Engineer: The surface our nanobody covers is a short stretch of helix, a neighbouring strand and the C-terminal tail of a DUF1398 family protein from Parvibaculum sp.

The target sequence is: MDERLVKSAHGMTFPDAVVRLAEAGVTRYTVDLIRFERTLYGSDDETLQDDVAINSMLEVAPRFSEAGVKAALAAVQAGKIDYAEFLRQIMAAGVASYAVFIKGRKIVYTGRDGDALAEPFPGGK

The starting nanobody is: EVQLVESGGGLVQAGGSLRLSCVASGIDISDRYLAWYRQPPGNERDWVATIWRGSTNYADSVKGRFTVSRDNAKNTLYLQMNSLEPEDTATYYCWDFWTDIWGQGTLVTVSS

Predicted starting complex, target first:
């Protein structure tokens, strides 16, 4: 994995970030919203870890809301909210972690008790 | 079914220009994240440019020389290539992020 390319994806929109991370050799990544950490994986199970920069006042809600996650997704994909607000909204919807599968072209959102919502990349099905 | 068909490749002298076209069918390109990639002979496919909602991004190696654009009425993506260099020799592909569909490619050969 090319760490400089991974760092350059910071602040990009989702499609731009995915293209840049794929160029860096990333096949999937996970974001832990309790620890505020991201783990990125390459094709040979090479790993890189970095921090998710966010206001530490945010907490993950005790209950998972599929509707809340879908609303946040629609808003960020429409450009109505930025990444920081997206994180706030999915945490308020009970998401404790999520995984982005670049090769699998899907995102899986997971709550504390194992509730999960798998979403394809937007426009793909 | 979704299809992307590239055209406009050919032989050109260094310093010259070409415009590549990518005609889409089965999708409406007007609000799509689209990209150009290229594969130099004997090498892997490299990212060239992206366009989404009027925003464009370019690889450093082509910035200032290449321009990506689209014509929504013709459902066509373009790559205008100026000041071509021999290092630009490659098969050029268009790609739709959302469907993960690639075109067949069009060959650009830049002679010195």
């Amino acid at each position: 994995m090319d760490e400089r390319l991974v760092k350059s994806a910071h602040g990009m929109t989702f499609p731009d970030a995915v293209v840049r991370l794929a160029e860096a050799g990333v096949t999937r990544y996970t974001v832990d919203l309790i620890r505020f950490e991201r783990t990125l994986y390459g094709s040979d199970d090479e790993t890189l870890q970095d921090d998710v920069a966010i206001n530490s006042m945010l907490e993950v809600a005790p209950r998972f809301s599929e509707a809340g996650v879908k609303a946040a997704l629609a808003a960020v994909q429409a450009g109505k909210i930025d990444y920081a607000e997206f994180l706030r909204q999915i945490m308020a919807a009970g998401v404790a972690s999520y995984a982005v599968f670049i090769k699998g072209r899907k995102i899986v959102y997971t709550g504390r008790d194992g509730d999960a919502l798998a979403e394809p990349f937007p426009g793909g099905k | 079914e979704v299809q992307l068909v590239e055209s406009g490749g050919g032989l050109v002298q260094a310093g010259g220009s070409l415009r590549l076209s990518c005609v889409a069918s089965g999708i409406d390109i007007s609000d799509r994240y689209l990209a150009w990639y290229r594969q130099p002979p004997g090498n892997e496919r490299d990212w060239v440019a992206t366009i989404w909602r009027g925003s464009t991004n370019y690889a450093d190696s082509v910035k200032g020389r290449f321009t990506v654009s689209r014509d929504n009425a013709k459902n066509t993506l373009y790559l205008q290539m100026n000041s071509l260099e021999p290092e630009d020799t490659a098969t050029y592909y268009c790609w739709d992020f959302w469907t993960d569909i690639w075109g067949q490619g069009t060959l650009v050969t830049v002679s010195s």

Numbering runs sequentially along each chain, with no antibody scheme. How do the two meet?

Analyst: All structures and effects on binding here are computational judgments from a structure prediction model, not measurements. On the target helix, P15 touches binder Y33, W52, F97 and W98, while V19 meets binder Y33, W47 and W95. Binder F97 also reaches target V18 and F121, and the CDR3 backbone hydrogen-bonds to R105 on the target's strand.

Engineer: Let's call the best design at each point the parent sequence. What does R32G, in CDR1, do?

Analyst: It is predicted to weaken binding. Binder R32 only grazes target G123, yet the mutant cannot be placed reliably. So faint a contact explains little, though glycine may loosen the loop.

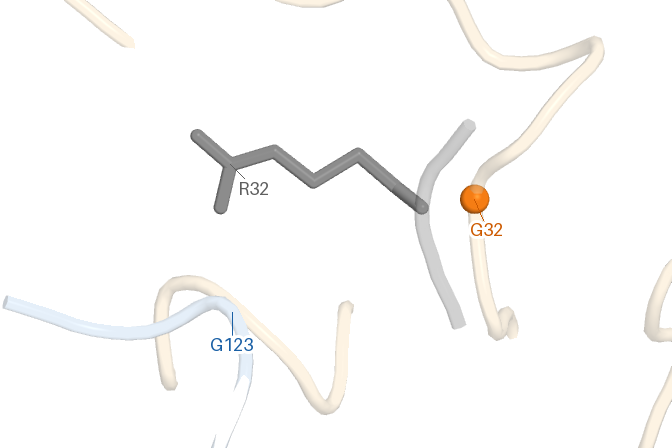
R32G beside target G123, with the old side chain gray, the new one orange and the target blue. These views use one predicted model apiece and draw its polar contacts as dashes; only those that persist from model to model count as bonds in the text.

Engineer: What about R32N together with F97W and W98D in CDR3?

Analyst: That mutant comes out far behind in the prediction. In the parent sequence, binder F97 rests against target P15, V18 and F121, and binder W98 against P15, P122 and G123. The mutant has no dependable arrangement, and I cannot single out a mutation to blame.

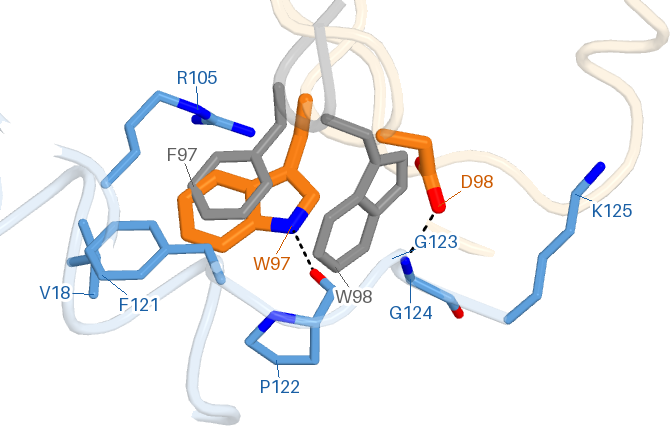
F97W and W98D with target V18, R105 and F121 through K125.

Engineer: And T99S, in CDR3?

Analyst: Predicted affinity decreases sharply. Binder T99 hardly reaches target R105, but with serine the complex becomes uncertain. The contacts don't account for this; threonine's branched side chain may help shape CDR3.

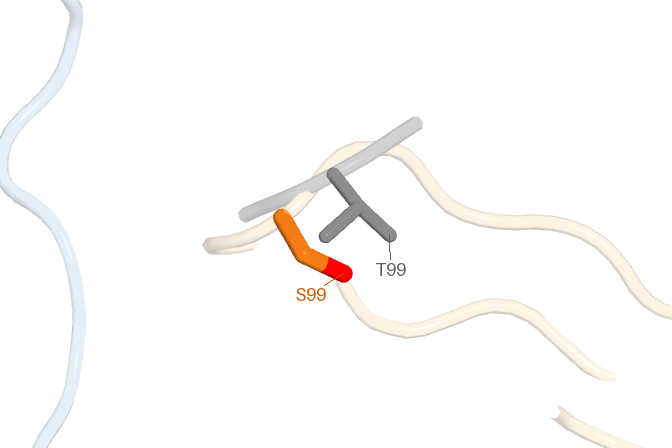
T99S, with no target residue near enough to draw.

Engineer: Suppose F97W and W98D come with W52H, in CDR2.

Analyst: The combination is predicted to strengthen binding and becomes the parent sequence. Binder W97 keeps the phenylalanine's contacts, adds target F14 and hydrogen-bonds to the P122 backbone. Binder H52 gives up tryptophan's contacts with target T13 and P15, and binder D98 leaves P15 and P122 while staying against G123. Both hydrogen-bond to the backbone of target G124.

Trading aromatic bulk for polar groups plausibly suits the tail's exposed backbone. Still, the same CDR3 pair fares badly alongside R32N, so context matters and the credit belongs to the set.

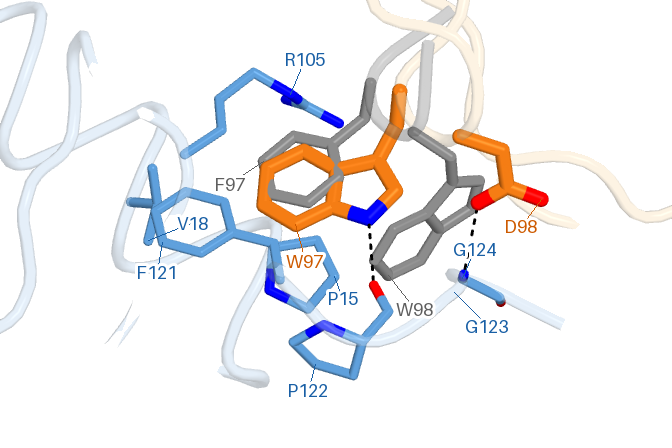
F97W and W98D with target P15, V18, R105 and F121 through G124.

Engineer: How does Y33M, in CDR1, fare on that parent sequence?

Analyst: It is predicted to be very damaging. Binder Y33 lies against target P15, D16 and V19 and hydrogen-bonds to D16. Methionine yields no trustworthy placement, perhaps because its flexible chain fits the helix less definitely than a ring.

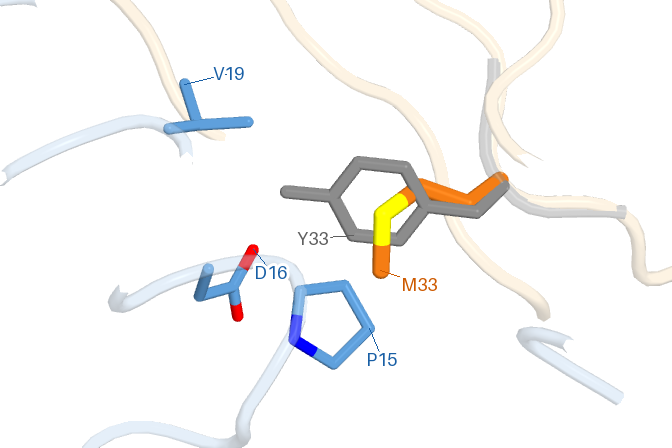
Y33M laid onto the earlier design's pose, with target P15, D16 and V19.

Engineer: And Y33L?

Analyst: Predicted affinity increases, and the mutation is carried forward. Binder L33 still covers target P15, D16 and V19, without the hydrogen bond. Binder H52 now touches and hydrogen-bonds to D16 instead, and binder W97 gains target V19. I infer that compact, branched leucine covers the helix while letting its neighbours settle closer.

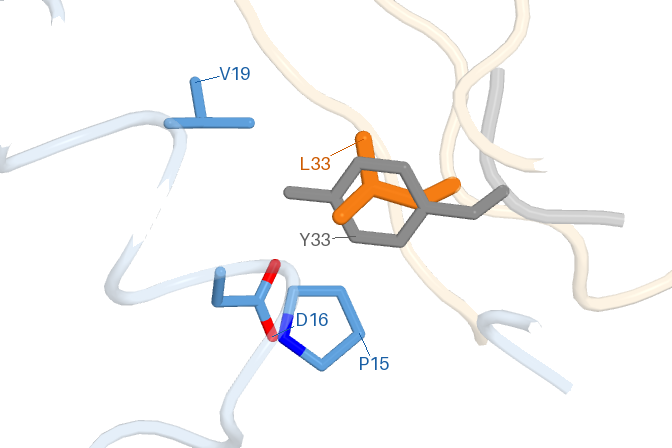
Y33L with target P15, D16 and V19.

Engineer: What happens with R53L, in CDR2?

Analyst: It is predicted to weaken binding greatly. Binder R53 hydrogen-bonds to the backbone of target K125, which leucine's side chain cannot do, and L53 finds no lasting contact. Binder R32 also loses its contact with K125, suggesting that R53 helps hold the tail's end in place.

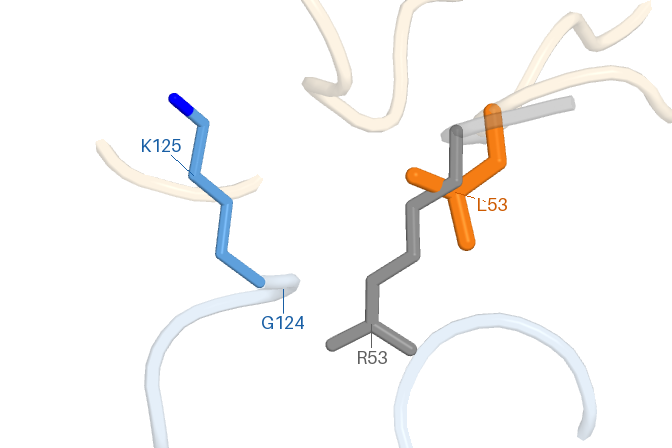
R53L with target G124 and K125.

Engineer: Back in CDR1, what about L33N?

Analyst: It comes out far behind in the prediction. Leucine's fit against target P15, D16 and V19 gives way to an unresolved complex. Asparagine is similar in size but polar, probably a poor match for proline and valine.

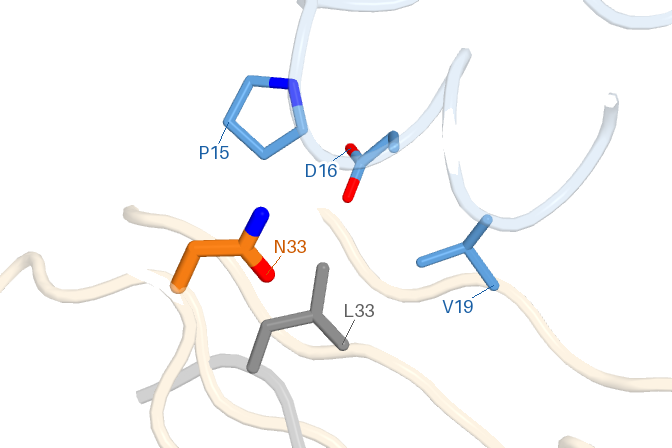
L33N with target P15, D16 and V19.

Engineer: How about H52T?

Analyst: Predicted affinity decreases steeply. Binder H52 links helix and tail through hydrogen bonds to target D16 and the G124 backbone. No reliable binding mode emerges with threonine, which may be too short to span that gap.

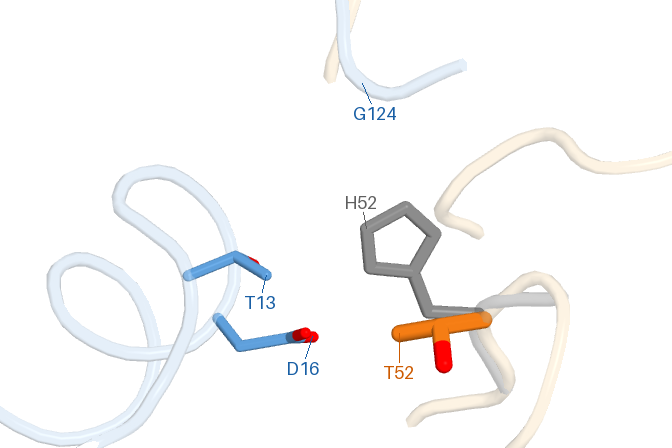
H52T laid onto the earlier design's pose, with target T13, D16 and G124.

Engineer: What if W97F restores the starting residue there?

Analyst: That is predicted to be strongly damaging. Binder F97 retains target P15, V18 and F121 and the backbone hydrogen bond to R105. It loses F14, V19, G123 and the bond to the P122 backbone, for which its ring has no donor. The hydrogen bonds from binder H52 and R53 to the tail go too, as does binder R32's contact with target K125. This mutant isolates tryptophan's contribution, and suggests that the indole both fills the hydrophobic patch and positions the tail for other loops.

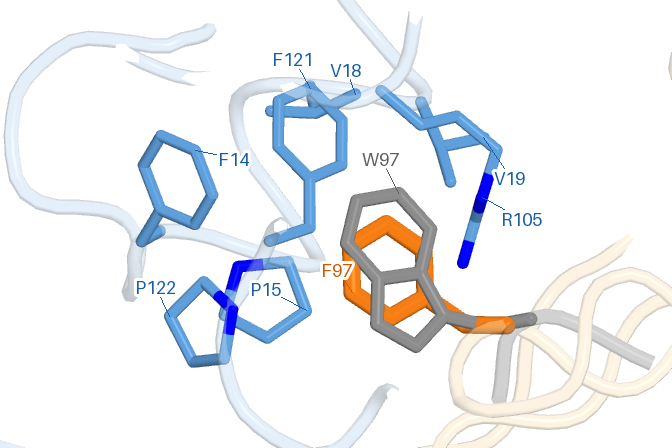
W97F with target F14, P15, V18, V19, R105, F121 and P122.

Engineer: And W97E?

Analyst: It is predicted to weaken binding severely, leaving no convincing placement. Glutamate would put a charge where the indole meets target F14, P15, V18, V19 and F121, and burying it there is probably costly, even with target R105 nearby.

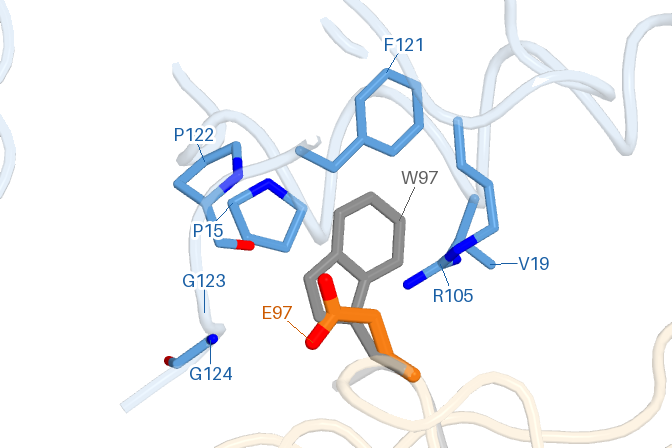
W97E laid onto the earlier design's pose, with target P15, V19, R105 and F121 through G124.

Engineer: What do R32N, L33H and D100S do together?

Analyst: The mutant comes out well behind in the prediction, and its position on the target is unclear. It replaces binder R32 against target K125, binder L33 against the helix, and binder D100, which forms a salt bridge from CDR3 to target R105. Serine cannot supply that charge pair, but any of the mutations could be responsible.

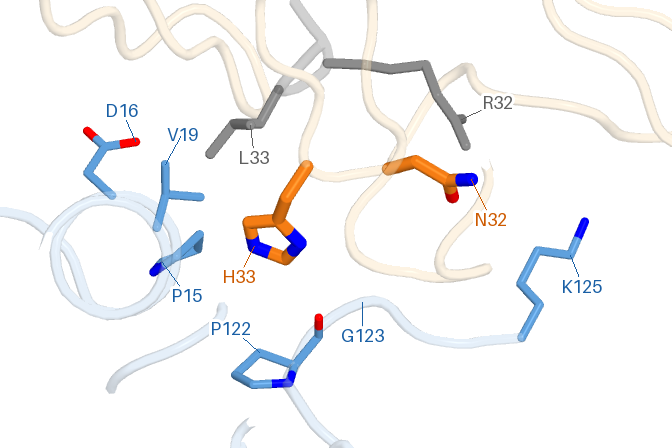
L33H and R32N with target P15, D16, V19, P122, G123 and K125.

Engineer: What is the call on H52Y?

Analyst: It is predicted to be highly damaging, with no settled geometry for the complex. Tyrosine keeps a ring, but its distant hydroxyl probably cannot reproduce histidine's hydrogen bonds to target D16 and G124. Size alone is a doubtful explanation, since the starting design accommodates tryptophan here.

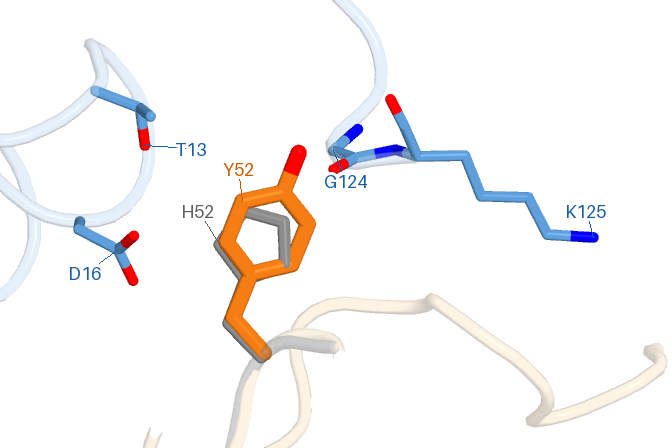
H52Y laid onto the earlier design's pose, with target T13, D16, G124 and K125.

Engineer: And H52Y combined with R32Q and W97D?

Analyst: Predicted affinity decreases by a wide margin, and no new contacts can be trusted. The mutant replaces the binder's arginine beside target K125, its bridging histidine and its indole on the hydrophobic patch. H52Y is already damaging alone in the prediction, and W97D resembles W97E, so this says little about R32Q.

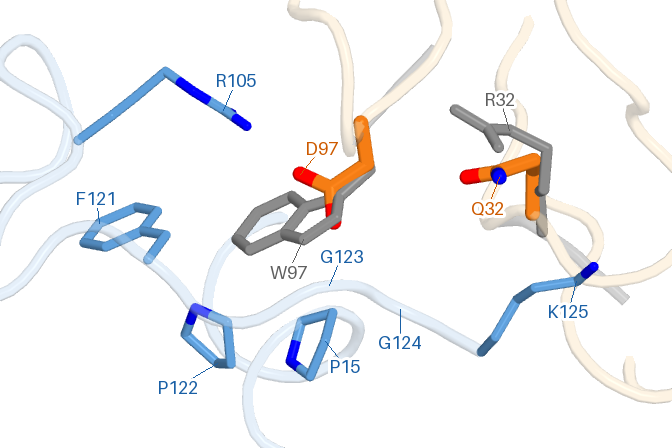
W97D and R32Q laid onto the earlier design's pose, with target P15, R105 and F121 through K125.

Engineer: How does L33R compare with the parent sequence?

Analyst: It comes out far behind in the prediction. Arginine could in principle pair with target D16, but no credible complex appears. Leucine also covers target P15 and V19, which likely suit a long, charged side chain poorly.

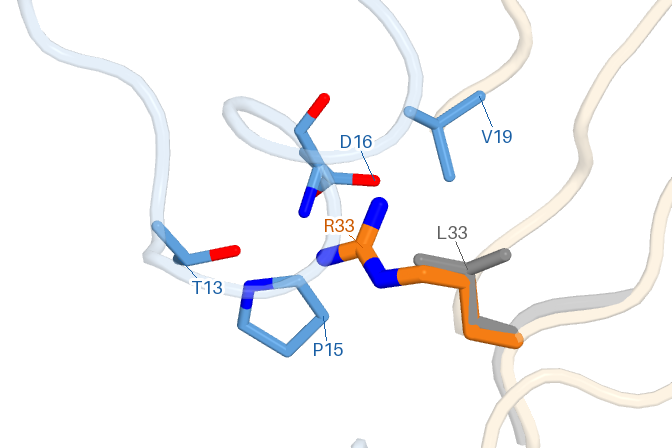
L33R laid onto the earlier design's pose, with target T13, P15, D16 and V19.

Engineer: What about L33A?

Analyst: It is predicted to weaken binding markedly, and the binder's orientation becomes uncertain. Alanine is nonpolar, but a methyl group probably cannot reach across target P15, D16 and V19 as leucine does.

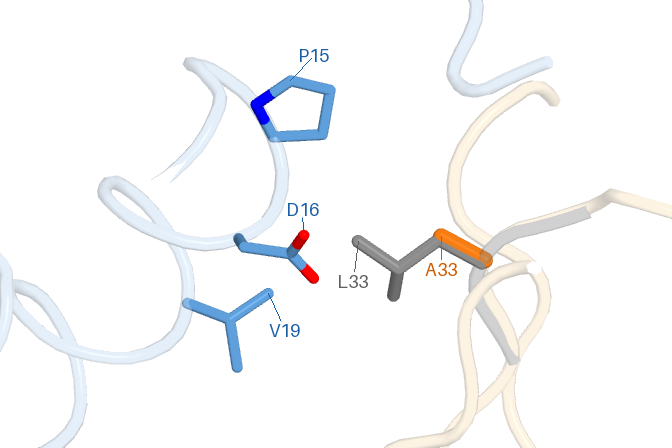
L33A laid onto the earlier design's pose, with target P15, D16 and V19.

Engineer: And L33Q?

Analyst: That is predicted to be very damaging, with no clear fit to replace leucine's on the target helix. Glutamine combines asparagine's polarity with methionine's flexibility, and neither seems to suit this spot.

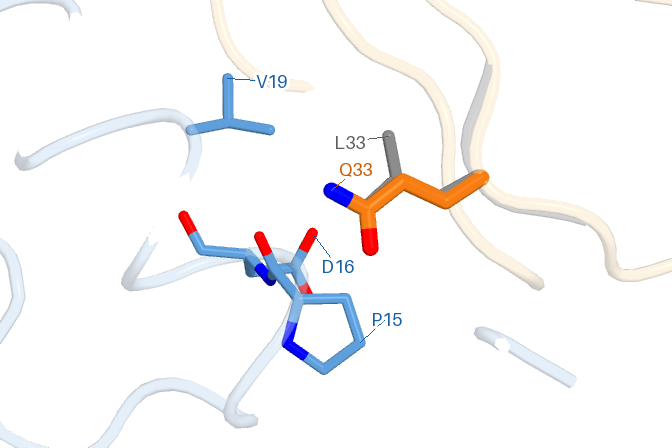
L33Q laid onto the earlier design's pose, with target P15, D16 and V19.

Engineer: What does R32E do?

Analyst: It is predicted to be advantageous and joins the parent sequence. Binder E32 lies against target K125, as arginine does, and binder D28 gains a backbone hydrogen bond to K125. A negative charge plausibly sits better beside lysine, although no salt bridge appears. Unlike glycine, glutamate also keeps a side chain for the tail to rest against.

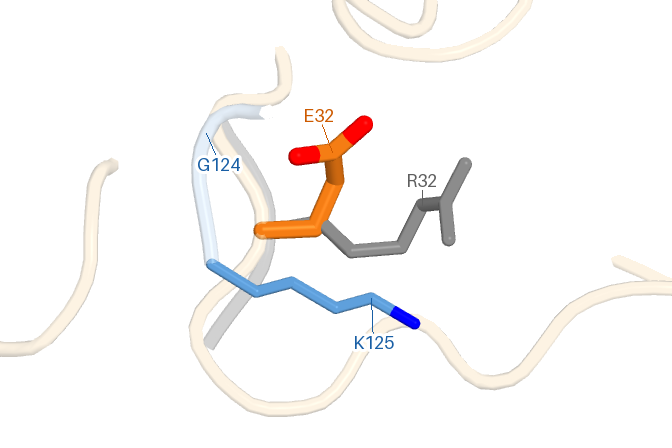
R32E with target G124 and K125.

Engineer: Which design is best overall?

Analyst: The one carrying R32E, Y33L, W52H, F97W and W98D. It comes out far ahead of the start in the prediction, with a confidently modelled interface.

Its sequence is: EVQLVESGGGLVQAGGSLRLSCVASGIDISDELLAWYRQPPGNERDWVATIHRGSTNYADSVKGRFTVSRDNAKNTLYLQMNSLEPEDTATYYCWDWDTDIWGQGTLVTVSS

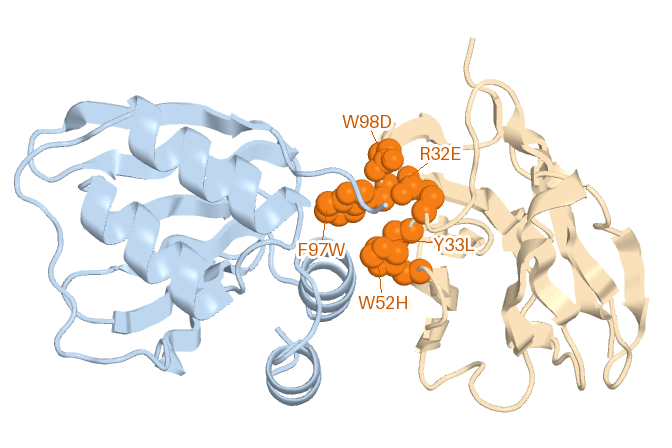
The whole final complex, with the target pale blue, the binder pale orange and the side chains that differ from the start as orange spheres.

Engineer: So what does this target want from a binder?

Analyst: The predictions favor hydrophobic cover for its helix and hydrogen bonds to its tail's backbone. Tryptophan at binder position 97 supplies both. Position 33 does best with leucine against target P15 and V19, though tyrosine is workable, and position 52 favors histidine linking target D16 and G124. Along the tail, the predictions favor a hydrogen-bonding arginine at binder position 53 and glutamate at 32, beside target K125.

Other modelled contacts are never tested individually: binder D98 with the G124 backbone, D100 with target R105, N57 with target R20, and W47 and W95 with target V19.

The predictions argue against phenylalanine or an acid at binder position 97, tiny, flexible or strongly polar side chains at 33, threonine or tyrosine at 52, and leucine at 53. They also disfavor glycine at 32 and serine at 99, so a residue that scarcely meets the target is not necessarily free to change.